User: The target is an FHA domain-containing protein from Nocardia.

Target sequence: MRPVLDRAVGALILENGTAYPLDRPYVIGRGPQADDAVRAATAAPIVIQRDRHVSRVHAYVSVDDGKVFVRDATATSGTFIAPPGTDQWTRITTSPTELRPGWSVRISDRVLTYRPDDHPTP

Starting minibinder sequence: QDYSNIEELFFDFAVPMYDQDGNFVLFIMLYYIKDGKNYAVEISINLKTGEVDIFDFEDKEGPPQ

Structure prediction before any mutation:
């Protein structure tokens, strides 16, 4: 029996259907390669194209102890989260905020949604 | 967009990725200065068709360090 400690808890799903497995940290922005963690390959980039209101390094996503966290990277237009099925966006800070399963994060007018893994975990 | 008389051109990065329409592209991020203003240029080259898409805008953040 394999422990459930190092499998992805799910994926961030961009509106176009692109899936980013949540087994690694991410840097979200229009130029996230400006971030040292992406340059060092300790985080993967999520590039948001064709939106001048997205900062080069806009937000960070991390996974810690099976939980997903997001924090704003001092982005000019801010980083927002909302519960499933709502447009009740709350601005987050540079401190980590948990992104719960089914919740979304908004970067300018682009939305990524945390889709939990549909396999049962112990 | 008029790219004549660019004062400076700065390359940031190029990566293969999926664009917003699901196409596999080479995404290229450039910056330039013209008339004392900073601009960013996103170039996407569709790796299947060779089609090129260019999106440029005035960039208040300026080029990366």
């Amino acid at each position: 029996m394999r422990p459930v400690l190092d499998r992805a808890v799910g994926a961030l799903i961009l509106e176009n259907g692109t899936a980013y497995p949540l087994d690694r940290p991410y840097v979200i922005g229009r130029g996230p390669q400006a971030d040292d963690a992406v340059r060092a390959a300790t985080a993967a980039p999520i590039v948001i194209q064709r939106d001048r209101h997205v900062s080069r390094v806009h937000a960070y996503v991390s996974v810690d102890d099976g939980k997903v966290f997001v924090r704003d990277a001092t982005a000019t237009s801010g980083t927002f989260i909302a519960p499933p099925g709502t447009d009740q966006w709350t601005r987050i800070t540079t401190s980590p905020t948990e992104l719960r399963p089914g919740w979304s994060v908004r970067i300018s007018d682009r939305v990524l949604t945390y889709r939990p893994d549909d396999h049962p975990t112990p | 967009q008029d790219y004549s008389n660019i004062e400076e051109l700065f390359f940031d990065f190029a990566v293969p990725m999926y664009d917003q329409d699901g196409n596999f592209v080479l995404f290229i991020m450039l910056y330039y200065i013209k008339d004392g203003k900073n601009y960013a240029v996103e170039i996407s080259i569709n790796l299947k068709t060779g089609e090129v898409d260019i999106f440029d805008f005035e960039d208040k953040e300026g080029p990366p360090q």

Model: Every structure and effect described here is a computed prediction, not a measurement.

User: With the starting design as the reference, characterise the effect of the binder substitutions Phe27Tyr + Phe57Gln.

Model: Neutral: predicted binding is essentially unaltered. On strand 2, Tyr27 still lies against target Val47 and Gln49 and adds a hydrogen bond to the Arg30 backbone. On strand 4, Gln57 keeps the contact with target Arg52 but gives up Arg30. With a few new contacts elsewhere, gains and losses may cancel. The reference stays.

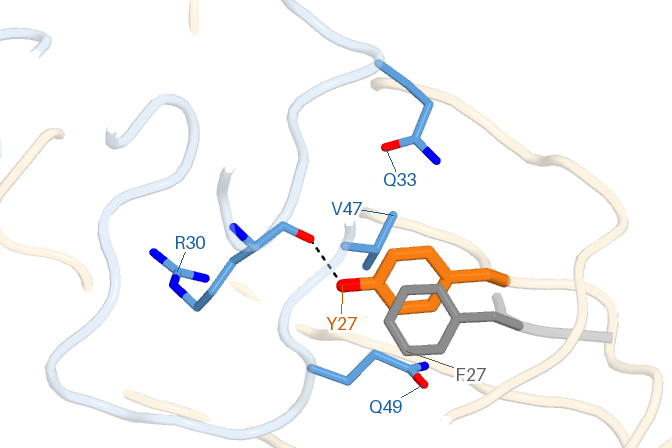
Phe27Tyr, with the old side chain in gray, the new one in orange, and target Arg30, Gln33, Val47 and Gln49 in blue. In every panel, a dashed line is a polar contact in that particular model; some don't hold up in repeat predictions, and the text doesn't count them.

User: Does Val15Tyr + Glu42Lys give the target a stronger partner than the reference?

Model: No, a far weaker one is predicted, and the pair is dropped. Binder Val15 has no stable contact, while Glu42, on strand 3, hydrogen-bonds to the backbone of target Arg50. The variant cannot be placed reliably. A lysine facing this arginine-rich surface may be repelled, though the trial does not separate the substitutions.

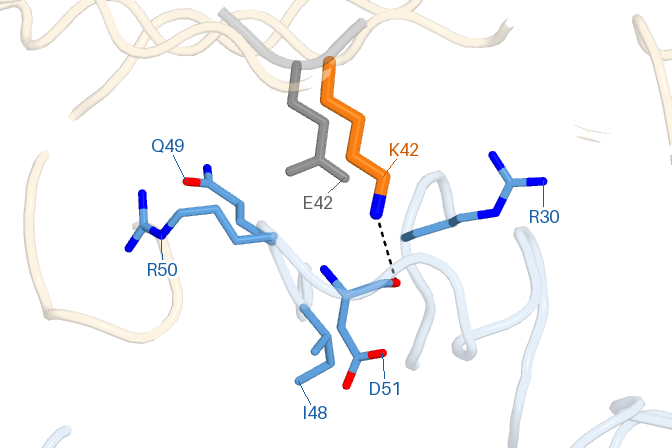
Glu42Lys beside target Arg30, Gln49, Arg50 and Asp51.

User: State how Phe55Lys alters the interaction with the target.

Model: The predicted interaction is greatly diminished, so Phe55 stays. Its ring, on strand 4, rests against target Arg50, and with lysine no convincing binding arrangement emerges. Aromatic rings pair well with arginine, so the substitution probably trades favourable packing for charge repulsion.

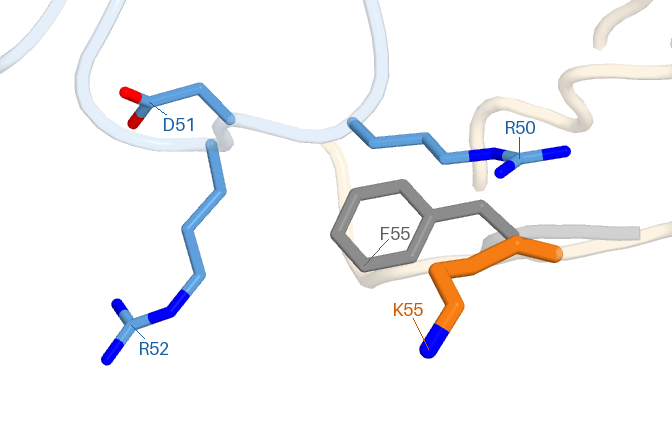
Phe55Lys beside target Arg50, Asp51 and Arg52.

User: Label Ala40Met as gain, loss or neutral for binding.

Model: A predicted loss, so the reference stands. Ala40, on strand 3, only grazes target Arg30, whereas methionine packs against it. Extra contact need not help: a longer side chain may crowd an arginine that binder Phe57, Asp59 and Glu61 already engage.

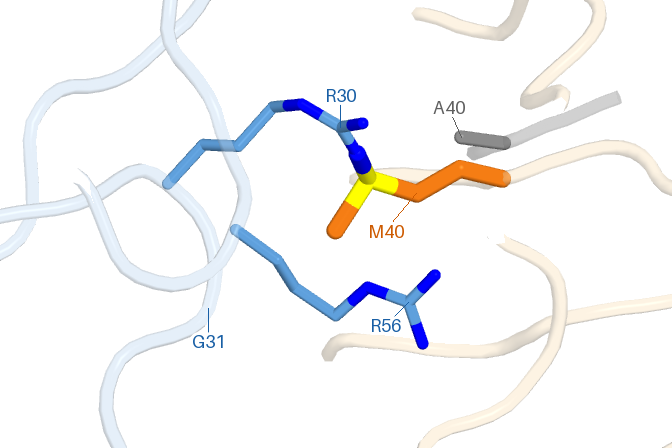
Ala40Met near target Arg30, Gly31 and Arg56.

User: Following Phe27Gln, how does the binder compare with the reference?

Model: It is predicted to bind comparably, and Phe27 is kept. Glutamine loses the ring's contact with target Val47 but stays against Gln49 and hydrogen-bonds to it. Binder Tyr31 also gains a hydrogen bond to target Arg56, so polar contacts may make up for lost packing.

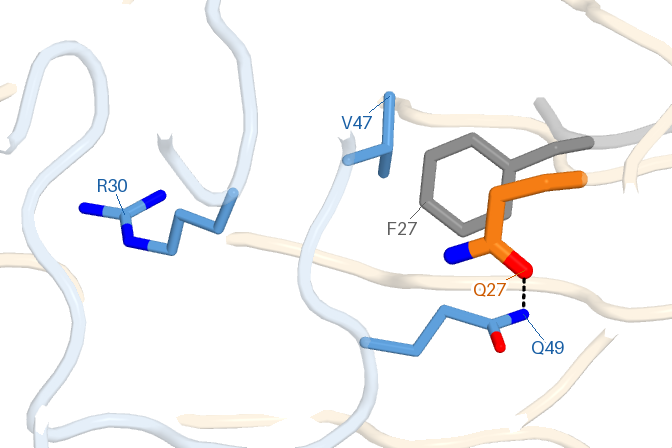
Phe27Gln with target Arg30, Val47 and Gln49.

User: If Phe13Lys + Phe27Arg + Glu42Gln went into the binder, would the complex be more or less stable?

Model: Far less stable, by prediction, and none is kept. In the reference, Phe13 covers target Gly31 and Gln33, Phe27 covers Val47 and Gln49, and Glu42 bonds to the Arg50 backbone. The variant has no dependable placement. Removing two rings while adding positive charge near arginines could explain that.

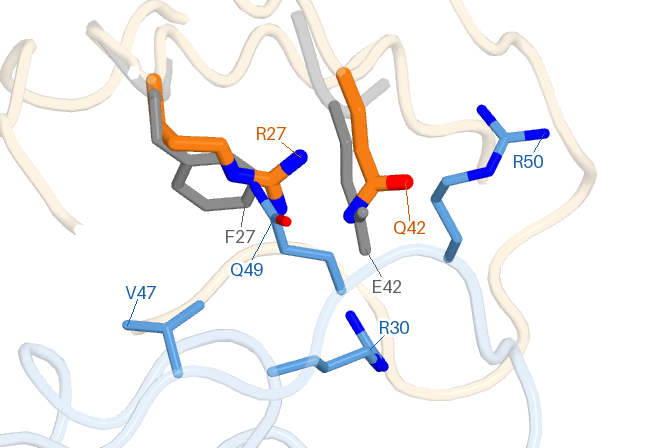
Phe27Arg + Glu42Gln, laid onto the earlier design's pose, with target Arg30, Val47, Gln49 and Arg50.

User: Characterise the effect of Lys60Glu on binding.

Model: Neutral: computed binding is about the same, and the reference is unchanged. Neither residue at this loop position holds a contact with the target, and neighbouring Asp59 loses its salt bridge to target Arg56. Adding negative charge without a partner seems to bring no benefit.

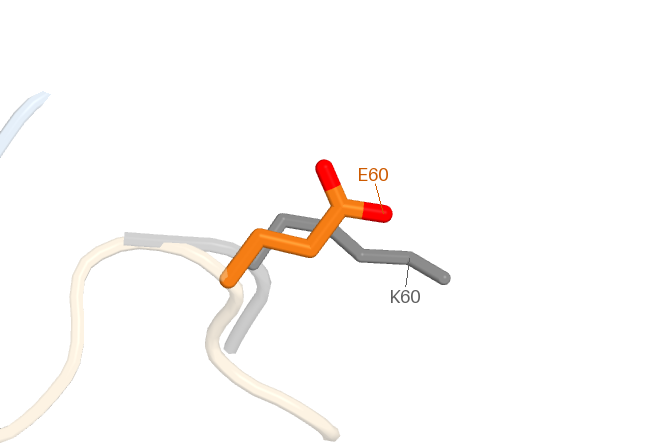
Lys60Glu, with no target residue close enough to be drawn.

User: Does Tyr18Pro give the target a stronger partner?

Model: Yes, a stronger partner is predicted, and this variant becomes the reference. Tyr18, on strand 1, has no lasting contact, but Pro18 sits against target Thr18 and makes a backbone hydrogen bond to Gln49. Binder Met29 also gains packing against target Arg30. Proline restricts the backbone and may hold the strand in a shape that suits the target.

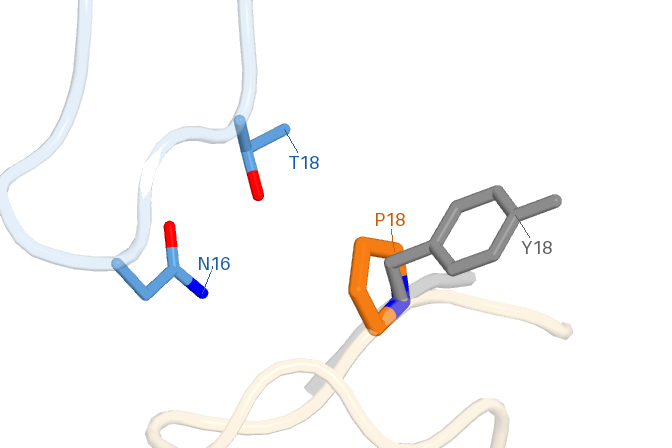
Tyr18Pro near target Asn16 and Thr18.

User: State how Phe13Ser + Gln20His + Phe27Tyr alters the interaction.

Model: The modelled interaction is sharply diminished, and the set is discarded. Ser13 offers a hydrogen bond to target Gln33 in place of packing across Gly31, Gln33 and Val47. His20 loses glutamine's hold on target Arg110, while Tyr27 again bonds to the Arg30 backbone. Binder Pro18 and Asp19 lose their backbone bonds to target Gln49 and Asn16, suggesting that strand 1 loosens.

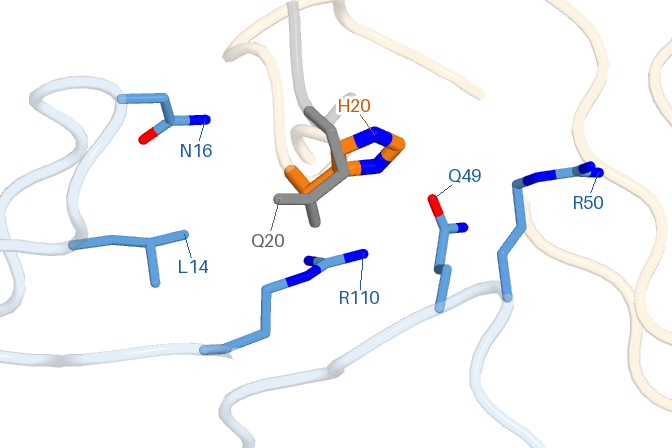
Gln20His among target Asn16, Gln49, Arg50 and Arg110.

User: Is Glu61Trp a gain, a loss or neutral for binding?

Model: A predicted loss, so Glu61 remains. This loop glutamate forms salt bridges with target Arg30 and Arg56 and hydrogen-bonds to Ser55 and the Arg56 backbone. Tryptophan merely brushes target Arg56 and Thr76. The site appears to prefer a carboxylate to a large neutral ring.

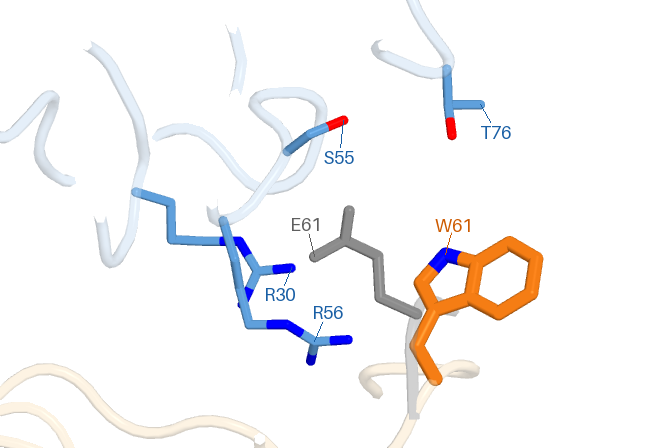
Glu61Trp with target Arg30, Ser55, Arg56 and Thr76.

User: Following Glu61Asn + Gly62Gln, how does binding compare with the reference?

Model: It is predicted to be far worse, and neither is adopted. Gln62 preserves glycine's backbone hydrogen bond to target Arg56, but Asn61 makes only a backbone bond to that arginine, with no salt bridges. Losing the charge fits the previous trial, although replacing a flexible glycine may also cost something.

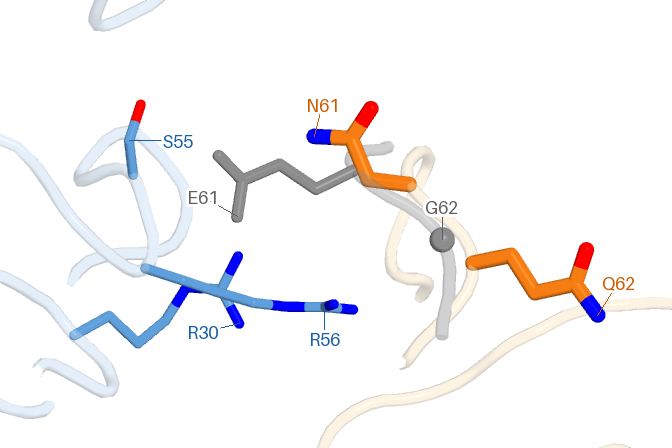
Glu61Asn + Gly62Gln beside target Arg30, Ser55 and Arg56.

User: Would Met29Gln + Ala40Glu + Phe55Ser make the complex more or less stable?

Model: Much less stable in the prediction, so the reference holds. Gln29 swaps packing against target Arg30 for a bond to its backbone, and Glu40 forms a salt bridge with the same arginine. Ser55, however, loses the ring's packing against target Arg50 and Asp51. Earlier single substitutions at binder positions 40 and 55 both fare badly, so either could contribute.

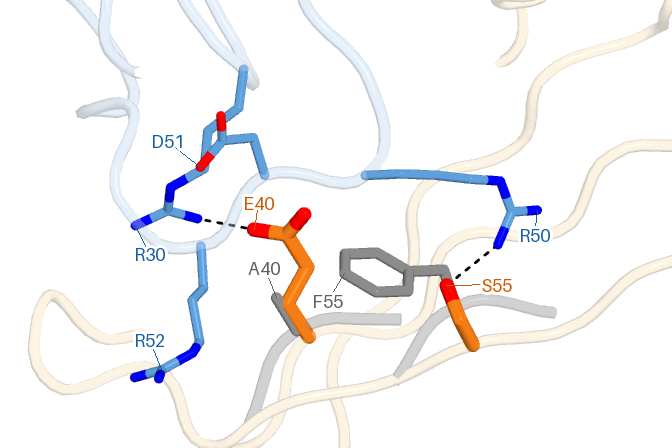
Phe55Ser + Ala40Glu with target Arg30, Arg50, Asp51 and Arg52.

User: Characterise the effect of Gln20Lys + Phe27Ser + Ile54Gln.

Model: Unfavourable: predicted binding suffers heavily, and the set is dropped. Lys20 loses contact with target Arg110, Ser27 hardly reaches Val47 and Gln49, and position 54 only skims Arg50 either way. Binder Pro18 also loses its backbone bond to target Gln49. Serine may be too short where tyrosine and glutamine are tolerated, but its effect is not isolated.

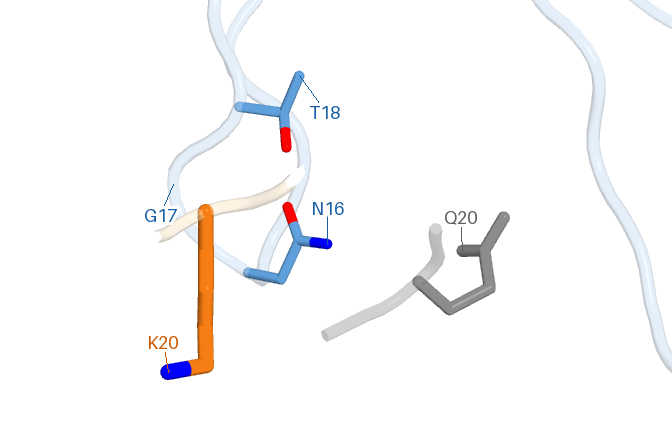
Gln20Lys, with the old binder laid onto the new pose, near target Asn16, Gly17 and Thr18.

User: Does Gln20Pro + Met29Gln + Pro63Leu make a stronger partner than the reference?

Model: Yes, a stronger one is predicted, and all three enter the reference. In its loop, Pro20 leaves target Arg110 and settles against Gln49 and Arg50, so the Arg110 hydrogen bond appears dispensable. Gln29 has less contact with target Arg30 than methionine does, and position 63 stays at the fringe of Arg56. A stiffer loop at position 20 may help, but no single substitution can take the credit.

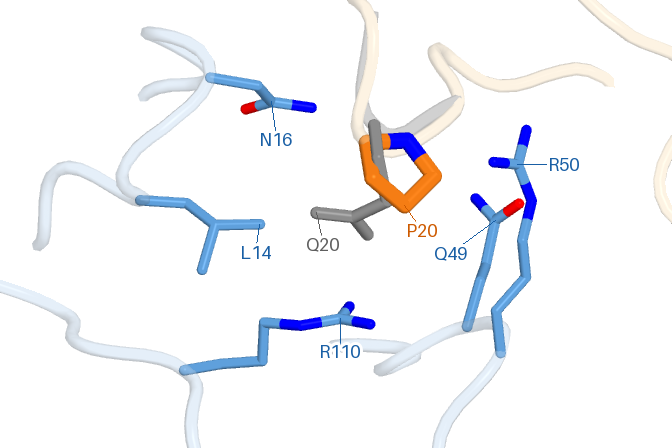
Gln20Pro among target Asn16, Gln49, Arg50 and Arg110.

User: State how Asp21Glu + Val41Ala alters the interaction.

Model: The predicted interaction is enhanced, making this the reference. Loop residue 21 forms a salt bridge with target Arg50 before and after, and position 41, on strand 3, has no stable contact in either form. Binder Glu61 even loses its hydrogen bond to target Ser55 and its salt bridge to Arg56. The contacts do not explain the improvement.

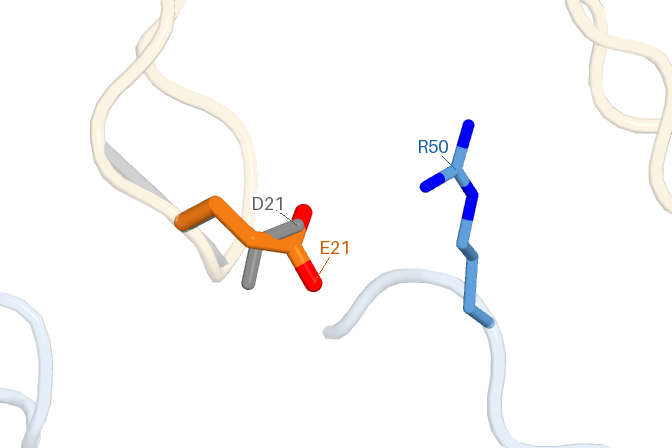
Asp21Glu beside target Arg50.

User: Label Phe57Tyr + Asp59His + Glu61Tyr as gain, loss or neutral.

Model: A large predicted loss, and none is carried forward. In the reference, Phe57 lies against target Arg30 and Arg52, Asp59 pairs with Arg30 and Arg56, and Glu61 pairs with Arg30. The variant cannot be positioned with confidence. Removing both loop acids plausibly leaves Arg30 and Arg56 without countercharges, though the substitutions are tested together.

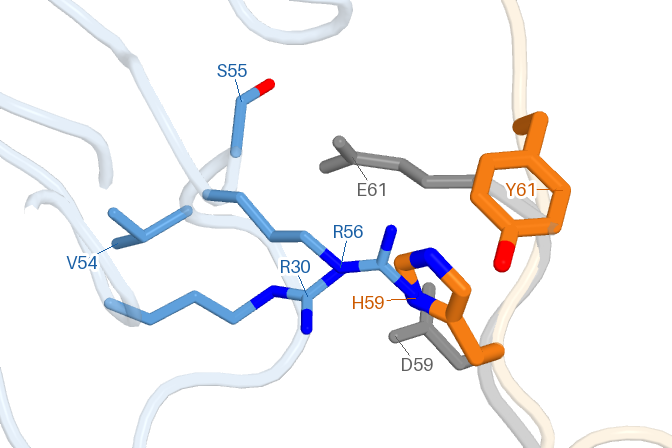
Glu61Tyr + Asp59His, laid onto the earlier design's pose, with target Arg30, Val54, Ser55 and Arg56.

User: Following Asn5Gly + Met17Gln + Asn46Asp, how does the binder compare?

Model: It is expected to bind comparably, so the reference stays. Met17, on strand 1, rests on target Val47 and Gln49. Gln17 keeps only Val47 but adds a hydrogen bond to its backbone. Binder Ser44 gains a bond to target Gln49 and Pro20 reaches Arg110, perhaps compensating. Binder positions 5 and 46 make no persistent contact.

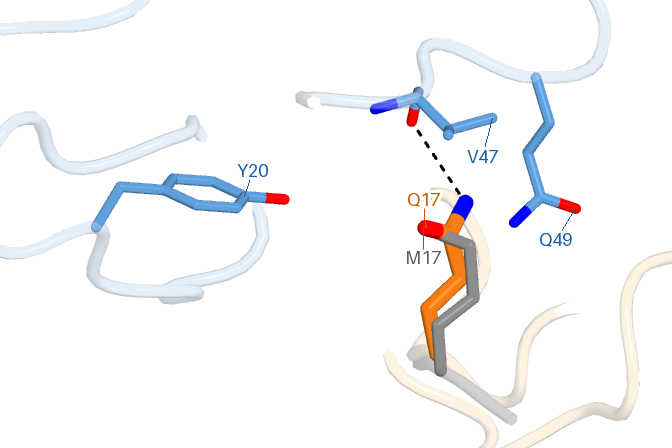
Met17Gln near target Tyr20, Val47 and Gln49.

User: If Met17Gln + Asn38Val went in, would the complex be more or less stable?

Model: Far less stable, as modelled, and the pair is rejected. Gln17 makes the same contacts as in the previous trial, and position 38 has no stable contact before or after. Yet binder Phe13 loses target Val47, and Pro18 and Asp19 lose their backbone bonds to Gln49 and Asn16. Val38 may act indirectly from strand 3, but the two trials also differ at positions 5 and 46, so the cause is uncertain.

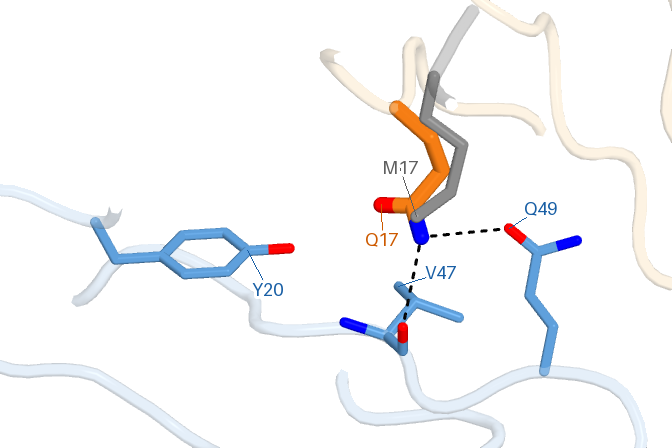
Met17Gln in this variant, with target Tyr20, Val47 and Gln49.

User: Which design is best overall?

Model: The one carrying Tyr18Pro + Gln20Pro + Asp21Glu + Met29Gln + Val41Ala + Pro63Leu. It is predicted to bind far better than the start, with a confidently modelled interface.

Final sequence: QDYSNIEELFFDFAVPMPDPEGNFVLFIQLYYIKDGKNYAAEISINLKTGEVDIFDFEDKEGLPQ

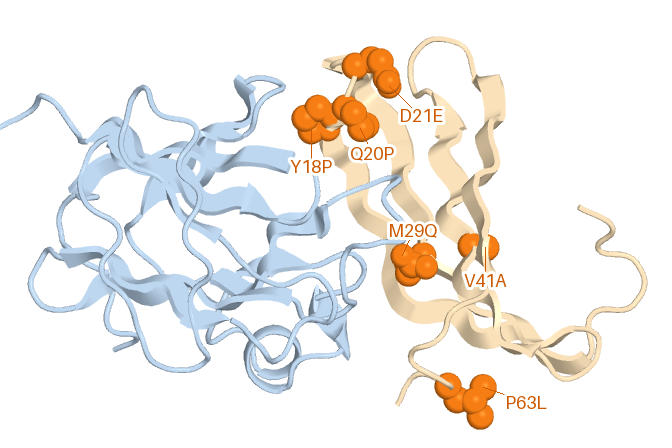
The whole final complex, with the target in pale blue, the binder in pale orange and side chains that differ from the start as orange spheres.

User: What does this target want from a binder?

Model: The predictions favour acids and aromatic rings placed against its arginines. Binder Asp59 and Glu61 engage target Arg30 and Arg56, while binder Glu21, Glu42, Asp53 and Phe55 surround target Arg50. Single substitutions support the acid at 61 and the ring at 55 most directly.

Along strand 1, they favour proline at 18, with backbone bonds from Pro18 and Asp19 to target Gln49 and Asn16. Proline at 20 may help too. Binder Phe13, Met17 and Phe27 cover the patch around target Val47, although glutamine is tolerated at 27.

They argue against adding positive charge opposite the arginines, removing the loop acids or enlarging Ala40. On the weaker evidence of combined substitutions, they also disfavour shrinking Phe13, Phe27 or Phe55 to serine.